Side-chain changes in a nanobody against a Burkholderiales cupin

This site on a cupin from Burkholderiales asked a binder to cover nonpolar side chains while accommodating the charges interspersed among them, on a surface of strands and loops. The structures and binding effects described here were inferred by computation, not observed.

Target sequence: MALDHLLPGQTQALVPEGPLPTEFESRALFKGEDLEVMLLLMPEGRRMLDHRVDGEITMQCIKGCVDVISHALGEPDPRPKARLTEGELMYLQRGEPHQLLAVVGSVVLLTIALRKN

Starting nanobody: QVQLQESGGGLVQAGGSLRLSCAASERTFSLLDMGWYRQAPGKEREFVATILRNGKPLYADSVKGRFTISRDNAKNTVYLQMNSLKPEDTAVYYCAAQDSRYSRFKTYWGQGTQVTVSS

The two are predicted to dock like this:
């Protein structure tokens, strides 16, 4: 179920004031012509498994700590790649597979560059 | 390549305290995130606490306010002070060392130490 998108010029806090949801949630903040921005609300221990995007991605840890598993194209198995803590950002190339594991309850800002045919 | 030795587990009454230690055999200890996980019978291993290489501690919600993680880089040792213990804390506690630097990410595990909290 899609949430209401931000209109141009509107603002929204990235970290909820209350506790994080008990289940993984992804919330699209907006999807424009060239960008999609999403907020991942990840309870402690929650995984986002085997994800690929046809577009360049940044992932920024806004709150908490996530482990990122990805692999270069052509590698047979996903391997642990990085740990993102608050204030850190990771760049992924188009089509690079990734998983996330929330070490603690975490909020991740995902920015996706949308590819056009 | 990183070898980890846990100590300090044992039997304790509810409300009591224990201090776990984990000594690492790695000269680059200060570059590792050090942590503790636990596993109760019939359950999956779960995160307890980590202390990042920059000294920032992170805790599972179930232990916040009761457990304190710390590290002594000169002794290559991480500690877990466990206060106000509950029967639900009963588990095998595993030390973990994680090299989370860019392109070197790897996790090393200790053998585990039993913690039993009696009511």
């Amino acid at each position: 179920m899609a949430l209401d998108h931000l209109l141009p010029g509107q603002t929204q806090a990235l970290v909820p004031e209350g506790p994080l949801p008990t289940e993984f949630e992804s919330r699209a903040l907006f999807k424009g012509e060239d960008l999609e921005v999403m907020l991942l609300l990840m309870p402690e221990g929650r995984r986002m498994l085997d994800h690929r995007v046809d577009g360049e991605i940044t992932m920024q840890c806004i709150k908490g700590c996530v482990d990122v598993i990805s692999h270069a194209l052509g590698e047979p198995d996903p391997r642990p790649k990085a740990r993102l803590t608050e204030g850190e950002l990771m760049y992924l190339q188009r089509g690079e597979p990734h998983q996330l594991l929330a070490v603690v309850g975490s909020v991740v800002l995902l920015t996706i560059a949308l590819r056009k045919n | 390549q990183v070898q980890l030795q846990e100590s300090g587990g044992g039997l304790v009454q509810a409300g009591g305290s224990l201090r776990l230690s984990c000594a690492a055999s790695e000269r680059t200890f200060s570059l590792l995130d050090m942590g503790w996980y636990r596993q109760a019978p019939g359950k999956e291993r779960e995160f307890v606490a980590t202390i990042l290489r920059n000294g920032k501690p992170l805790y599972a919600d179930s232990v916040k306010g009761r457990f304190t993680i710390s590290r002594d880089n000169a002794k290559n040792t991480v500690y877990l002070q466990m206060n106000s213990l509950k029967p639900e804390d009963t588990a095998v506690y595993y030390c973990a060392a994680q090299d989370s630097r860019y392109s070197r990410f790897k996790t090393y595990w200790g053998q585990g130490t039993q913690v039993t909290v009696s009511s």

Numbering ran sequentially along each chain, not by an antibody scheme. At the start, binder Asp33 formed a salt bridge with target Arg83, on a strand, and the binder's framework Phe47 lay against target loop residues Val103 and Val104. Every change below was in the binder, and every contact partner was in the target.

Trial 1. The changes were Met34 to Leu in CDR1 and Ser103 to Asn in CDR3. Met34 had no lasting target contact, and Ser103 grazed Lys81. Following both, the nanobody was predicted to bind more weakly than the start. No reliable pose emerged to explain why.

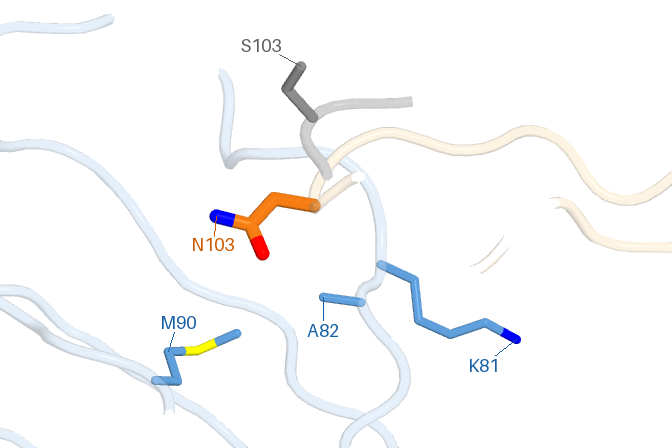
Ser103 to Asn near target Lys81, Ala82 and Met90, with the old side chain gray, the new one orange and target residues blue. These views use one predicted model apiece and draw its polar contacts as dashes; the text counts only contacts that most of the models share.

Trial 2. Leu52 to Asn in CDR2 came with Ser100 to Gln in CDR3. Leu52 had rested on Thr85, and Ser100 had brushed Arg83. For this pair, computed binding was lower than at the start. The pose was uncertain, though losing nonpolar contact with Thr85 may have contributed.

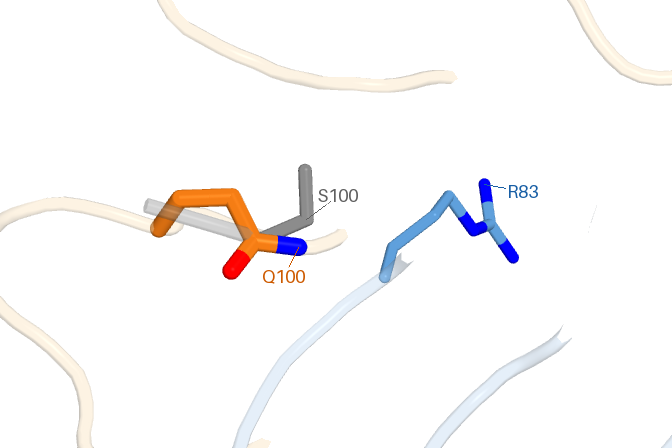
Ser100 to Gln beside target Arg83, overlaid on the earlier pose.

Trial 3. Leu52 to Glu altered the residue on Thr85, and Phe105 to Val removed a CDR3 ring covering Pro80, Lys81 and Ala82. When it came to these changes, modelled binding got worse, leaving the start as the current lead. No dependable pose resulted; burying a charge or shrinking the nonpolar surface could each have been costly.

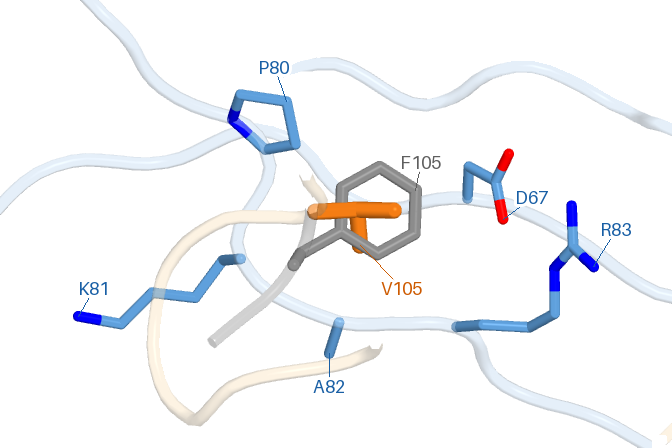
Phe105 to Val near target Pro80, Lys81 and Ala82, overlaid on the earlier pose.

Trial 4. Ser103 to Gln, at the edge of Lys81, accompanied Phe105 to Trp, over Pro80 through Ala82. The variant was predicted to perform better than the current lead, and both changes were carried forward. Trp105 kept the old contacts and reached Asp67 and Arg83. Backbone-to-backbone hydrogen bonds joined Gln103 to Lys81 and Ser100 to Arg83, while binder Leu58 gained contact with Val104. The larger ring plausibly helped seat CDR3 along the strand, although neither change was tested alone.

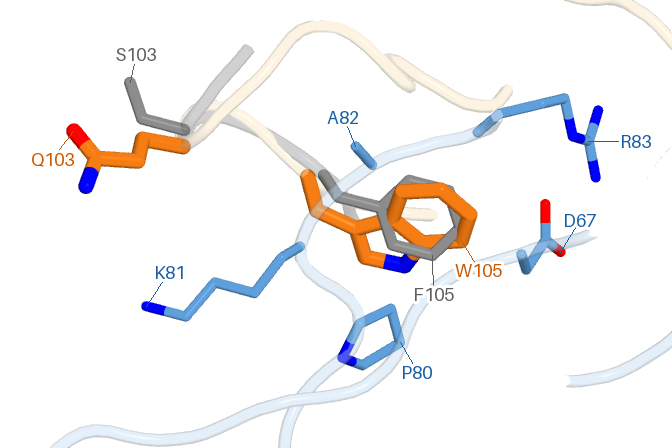
Phe105 to Trp and Ser103 to Gln, with target Asp67 and Pro80 through Arg83.

Trial 5. Leu52 to Asn, now alone, replaced the side chain lying on Thr85. Predicted affinity declined sharply, and the binder could not be placed with confidence. Asparagine is similar in size but polar, suggesting that this contact depended on leucine's hydrocarbon surface.

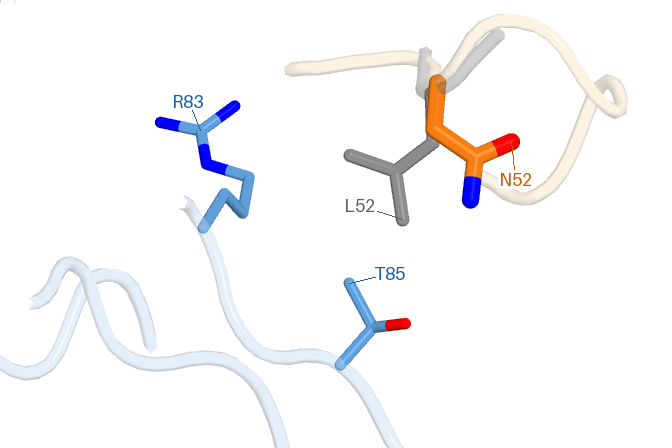
Leu52 to Asn near target Arg83 and Thr85, overlaid on the earlier pose.

Trial 6. Trp105 to Tyr exchanged the ring spanning Asp67 and Pro80 through Arg83. With the current lead as baseline, it lowered computed affinity. The pose was unresolved, but a smaller ring bearing a hydroxyl probably covered this patch less well.

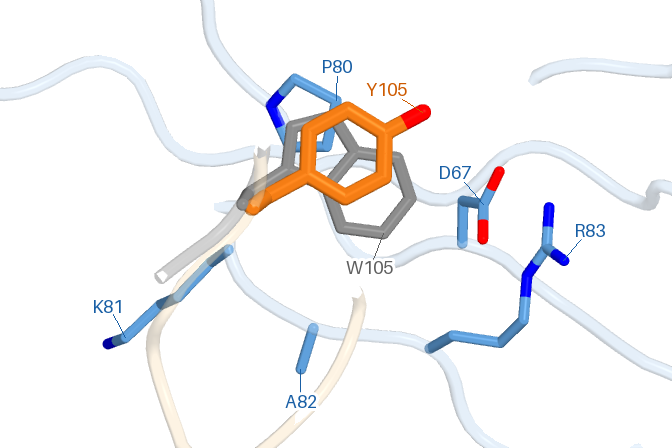
Trp105 to Tyr, with target Asp67 and Pro80 through Arg83.

Trial 7. In CDR2, Thr50 to Asn changed a residue skimming Arg83, and Lys56 to Arg changed the salt-bridge partner of Glu86. Following these changes, the nanobody was expected to bind far more weakly. Charge was conserved, and without a trustworthy pose the cause stayed unclear.

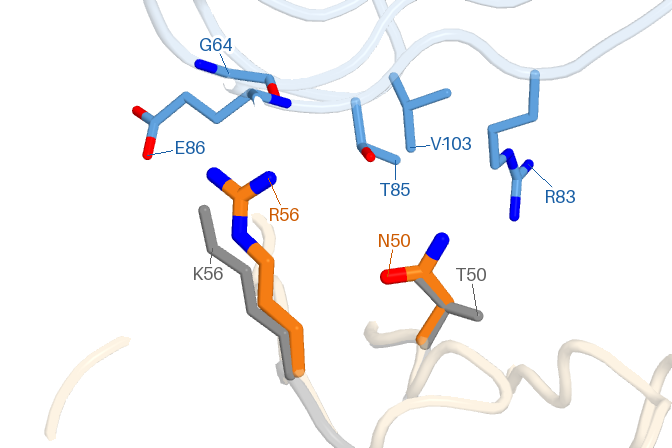
Thr50 to Asn and Lys56 to Arg near target Arg83, Thr85 and Glu86, overlaid on the earlier pose.

Trial 8. Ser100 to Asn enlarged a residue that lay against Arg83 and shared a backbone hydrogen bond with it. For this change, predicted binding was much lower. No pose was convincing; the amide may have been too bulky where the two backbones met.

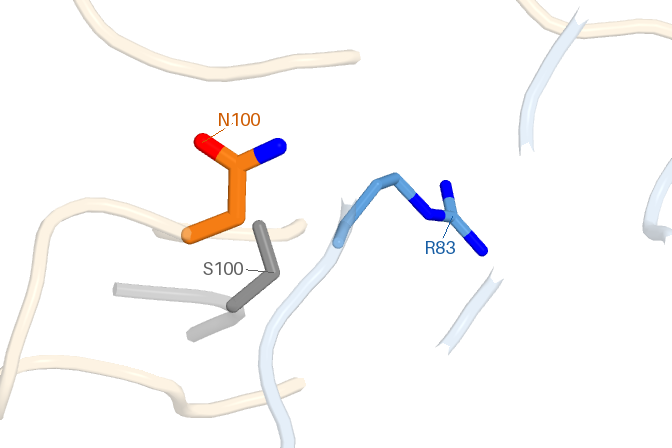
Ser100 to Asn beside target Arg83.

Trial 9. Thr50 to Asp, at the fringe of Arg83, came with Leu58 to Val, which shortened a CDR2 side chain touching Cys65 and Val104. Here modelled binding got much worse, and placement was uncertain. Valine may have fallen short of its nonpolar partners, or aspartate may have crowded the negative charge of binder Asp33, already paired with Arg83.

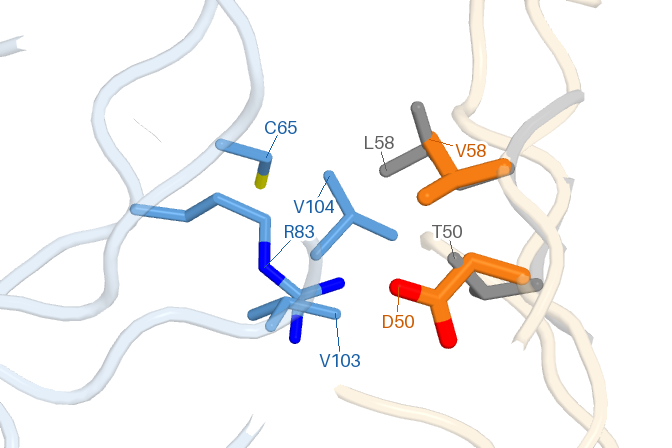
Leu58 to Val and Thr50 to Asp near target Cys65, Arg83 and Val104, overlaid on the earlier pose.

Trial 10. Trp105 to Met put a flexible chain where the ring had covered Asp67 and Pro80 through Arg83. In the predictions, it performed worse than the current lead. Met105 touched Lys81 and Arg83 and made a backbone hydrogen bond to Lys81, but binder Ser100 and Gln103 lost their backbone bonds, and Ser100 its packing against Arg83. The broad ring apparently supported the neighboring loop too.

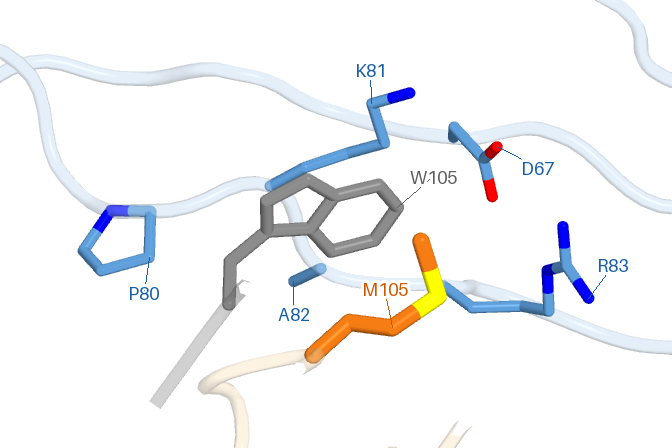
Trp105 to Met, with target Asp67 and Pro80 through Arg83.

Trial 11. Gln103 to Gly removed the side chain from a residue whose backbone bonded to that of Lys81. Computed affinity improved, and this variant became the current lead. Gly103 only grazed Lys81, so the contacts did not explain the gain. Glycine's wider range of backbone angles may have eased strain in the loop.

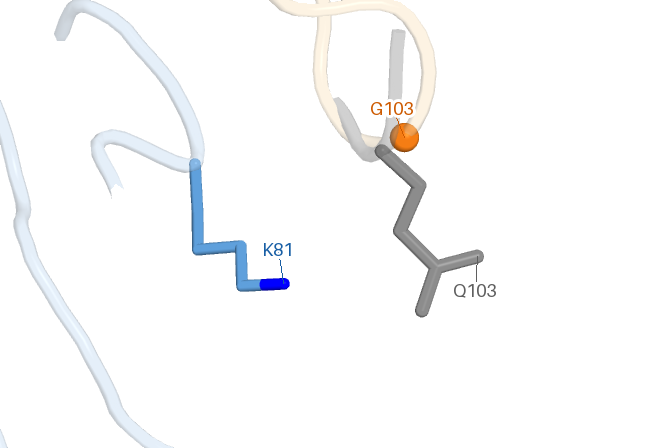
Gln103 to Gly beside target Lys81.

Trial 12. Tyr102 to Phe took the hydroxyl from a CDR3 ring resting on Lys81 and Ala82, and Gly103 to Leu added bulk at a faint Lys81 contact. Following both, the nanobody was predicted to bind much more weakly. It had no settled pose, and losing either the hydroxyl or glycine's flexibility could have been responsible.

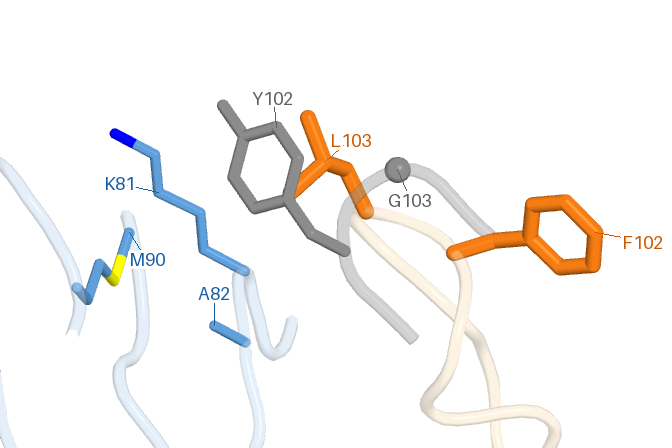
Tyr102 to Phe and Gly103 to Leu near target Lys81, Ala82 and Met90.

Trial 13. Ser100 to Lys lengthened the residue bonded to Arg83, while Tyr102 to Ala removed the ring on Lys81 and Ala82. For this pair, expected binding was far lower. Although the geometry was unreliable, repulsion from Arg83 and lost ring packing were both plausible causes.

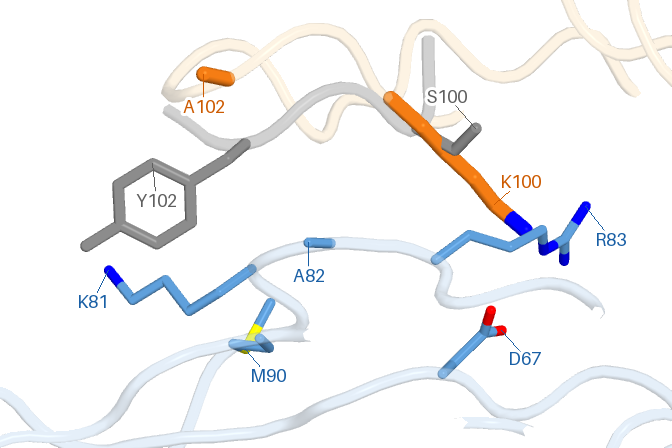
Ser100 to Lys and Tyr102 to Ala near target Lys81, Ala82 and Arg83, overlaid on the earlier pose.

Trial 14. Tyr102 to Met replaced only the ring lying on Lys81 and Ala82. With this change, computed binding got much worse. Met102 kept Ala82 and reached Met90 but left Lys81, suggesting that a flat ring against the lysine mattered more than nonpolar contact in general.

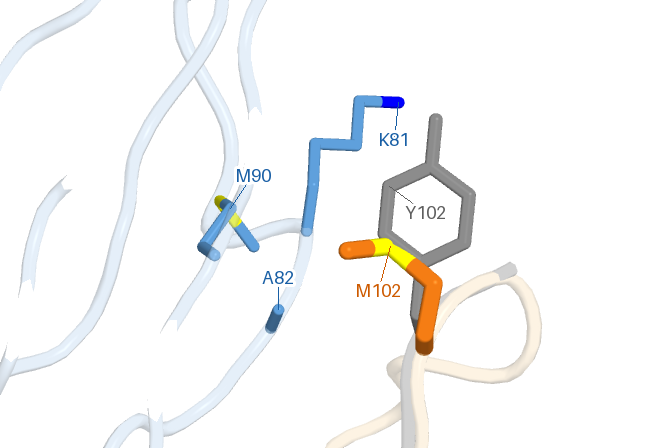
Tyr102 to Met near target Lys81, Ala82 and Met90.

Trial 15. Lys56 to Ile was combined with Ser100 to Thr. Lys56 had paired with Glu86, and Ser100 had touched and hydrogen-bonded to Arg83. The variant was predicted to outperform the current lead, and both changes were kept. Ile56 made no persistent contact, while Thr100 preserved serine's interactions. Gly103 gained a backbone bond with Lys81, and binder Gln98 lost its hydrogen bond to Arg83. The salt bridge seemed dispensable, and threonine's preference for extended backbones may have helped, but the credit could not be divided.

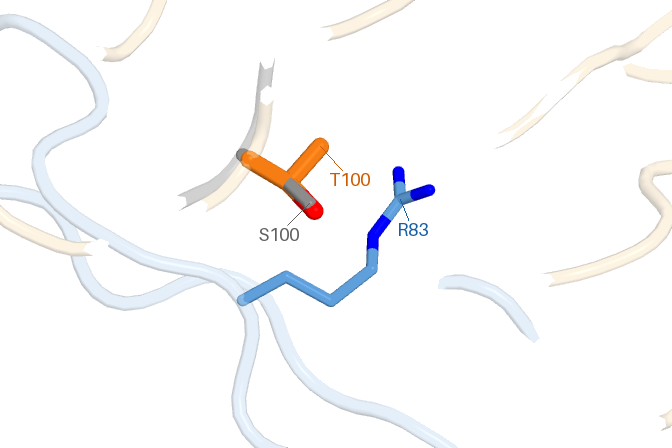
Ser100 to Thr beside target Arg83.

Trial 16. Tyr102 to Arg introduced a positive charge where the ring met Lys81 and Ala82. Modelled affinity declined. Arg102 retained only Ala82, and the bond from Gly103 to Lys81 disappeared, perhaps because the arginine avoided the like-charged lysine.

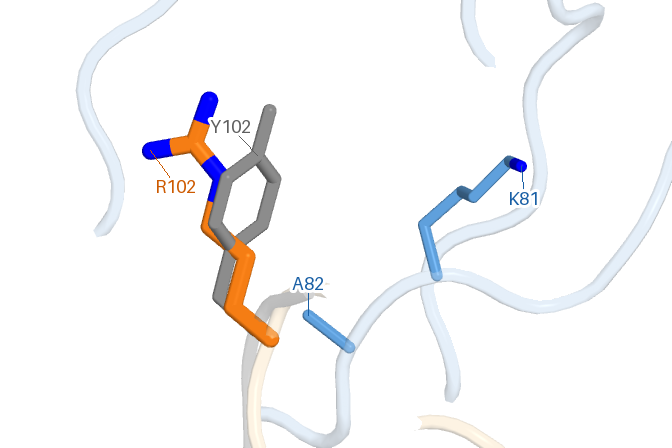
Tyr102 to Arg near target Lys81 and Ala82.

Trial 17. Leu58 to Ile reshaped the side chain on Cys65 and Val104, and Trp105 to Arg replaced the ring then touching Asp67, Pro80, Ala82 and Arg83. Relative to the current lead, they greatly lowered predicted affinity. No credible pose remained. Arginine probably fitted poorly near target Lys81 and Arg83, though isoleucine's branching may also have counted.

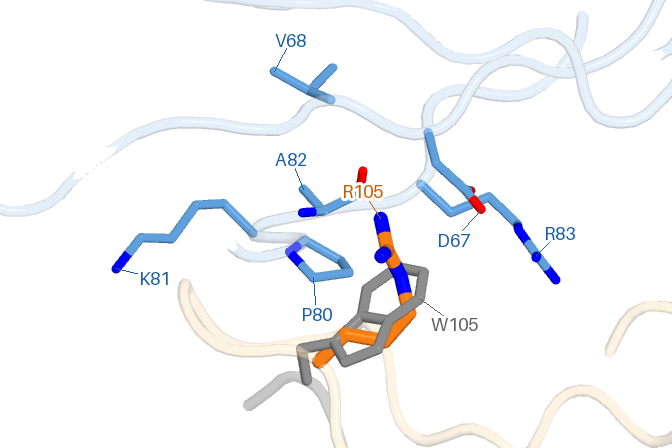
Trp105 to Arg, with target Asp67 and Pro80 through Arg83, overlaid on the earlier pose.

Trial 18. Thr100 to Leu and Tyr102 to Leu changed, respectively, the residue bonded to Arg83 and the ring on Lys81 and Ala82. Following them, the nanobody was expected to bind far more weakly. Its placement was doubtful, but crowding at position 100 and loss of the ring both fitted earlier trials.

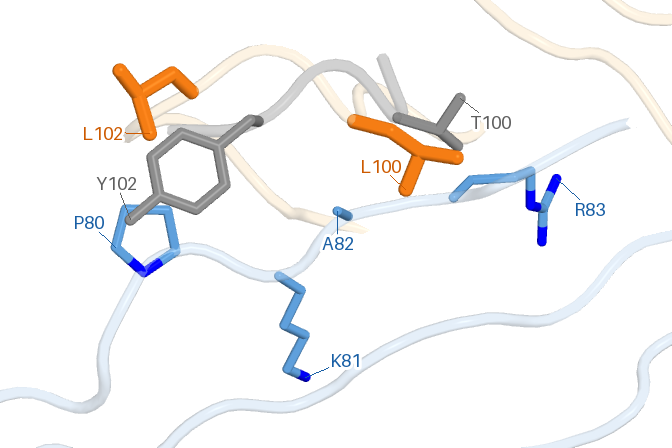
Thr100 to Leu and Tyr102 to Leu, with target Pro80 through Arg83.

Trial 19. Arg101 to Glu reversed the charge of a CDR3 residue in marginal contact with Lys81. For this change, computed binding was lower. Glu101 still only brushed Lys81, and binder Gln98 regained its hydrogen bond to Arg83, so the contacts left the decline unexplained.

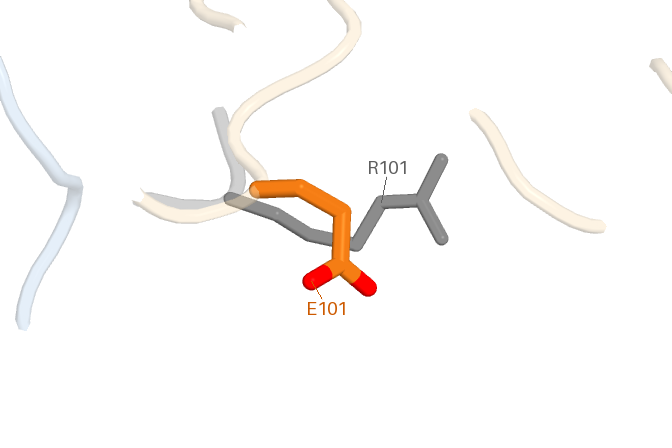
Arg101 to Glu, with no target residue close enough to be drawn.

The best design came from trial 15 and carried Lys56 to Ile, Ser100 to Thr, Ser103 to Gly and Phe105 to Trp. It was predicted to bind far better than the start, with moderate confidence in the modelled interface.

Final nanobody: QVQLQESGGGLVQAGGSLRLSCAASERTFSLLDMGWYRQAPGKEREFVATILRNGIPLYADSVKGRFTISRDNAKNTVYLQMNSLKPEDTAVYYCAAQDTRYGRWKTYWGQGTQVTVSS

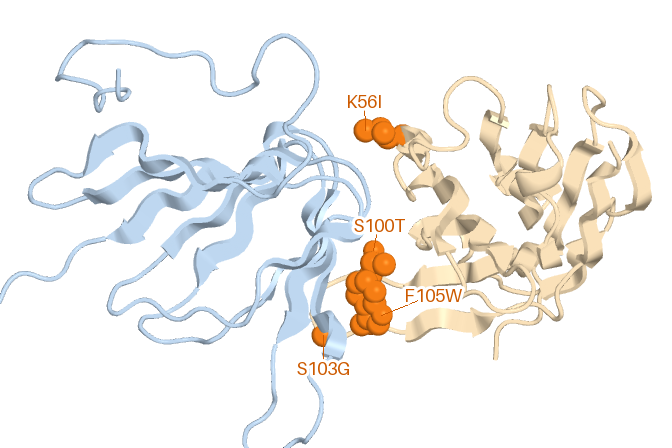
The final complex, with the target pale blue, the binder pale orange and side chains differing from the start as orange spheres.

The predictions favored a CDR3 lying along target Pro80 through Arg83, held by aromatic packing and backbone hydrogen bonds. In the binder, that meant a broad tryptophan at 105, tyrosine at 102, a small threonine or serine at 100, and glycine at 103. Around this loop, they favored nonpolar Leu52 on target Thr85 and, less certainly, Leu58 on target Cys65 and Val104. Binder Asp33 against target Arg83, Phe47 against Val103 and Val104, and Asp61 against the like-charged Glu44 persisted but were never varied, while the salt bridge to target Glu86 appeared optional. The predictions disfavored polar replacements at binder position 52, side chains larger than threonine at 100, glutamate at 101, and every tested substitute for Tyr102 or Trp105.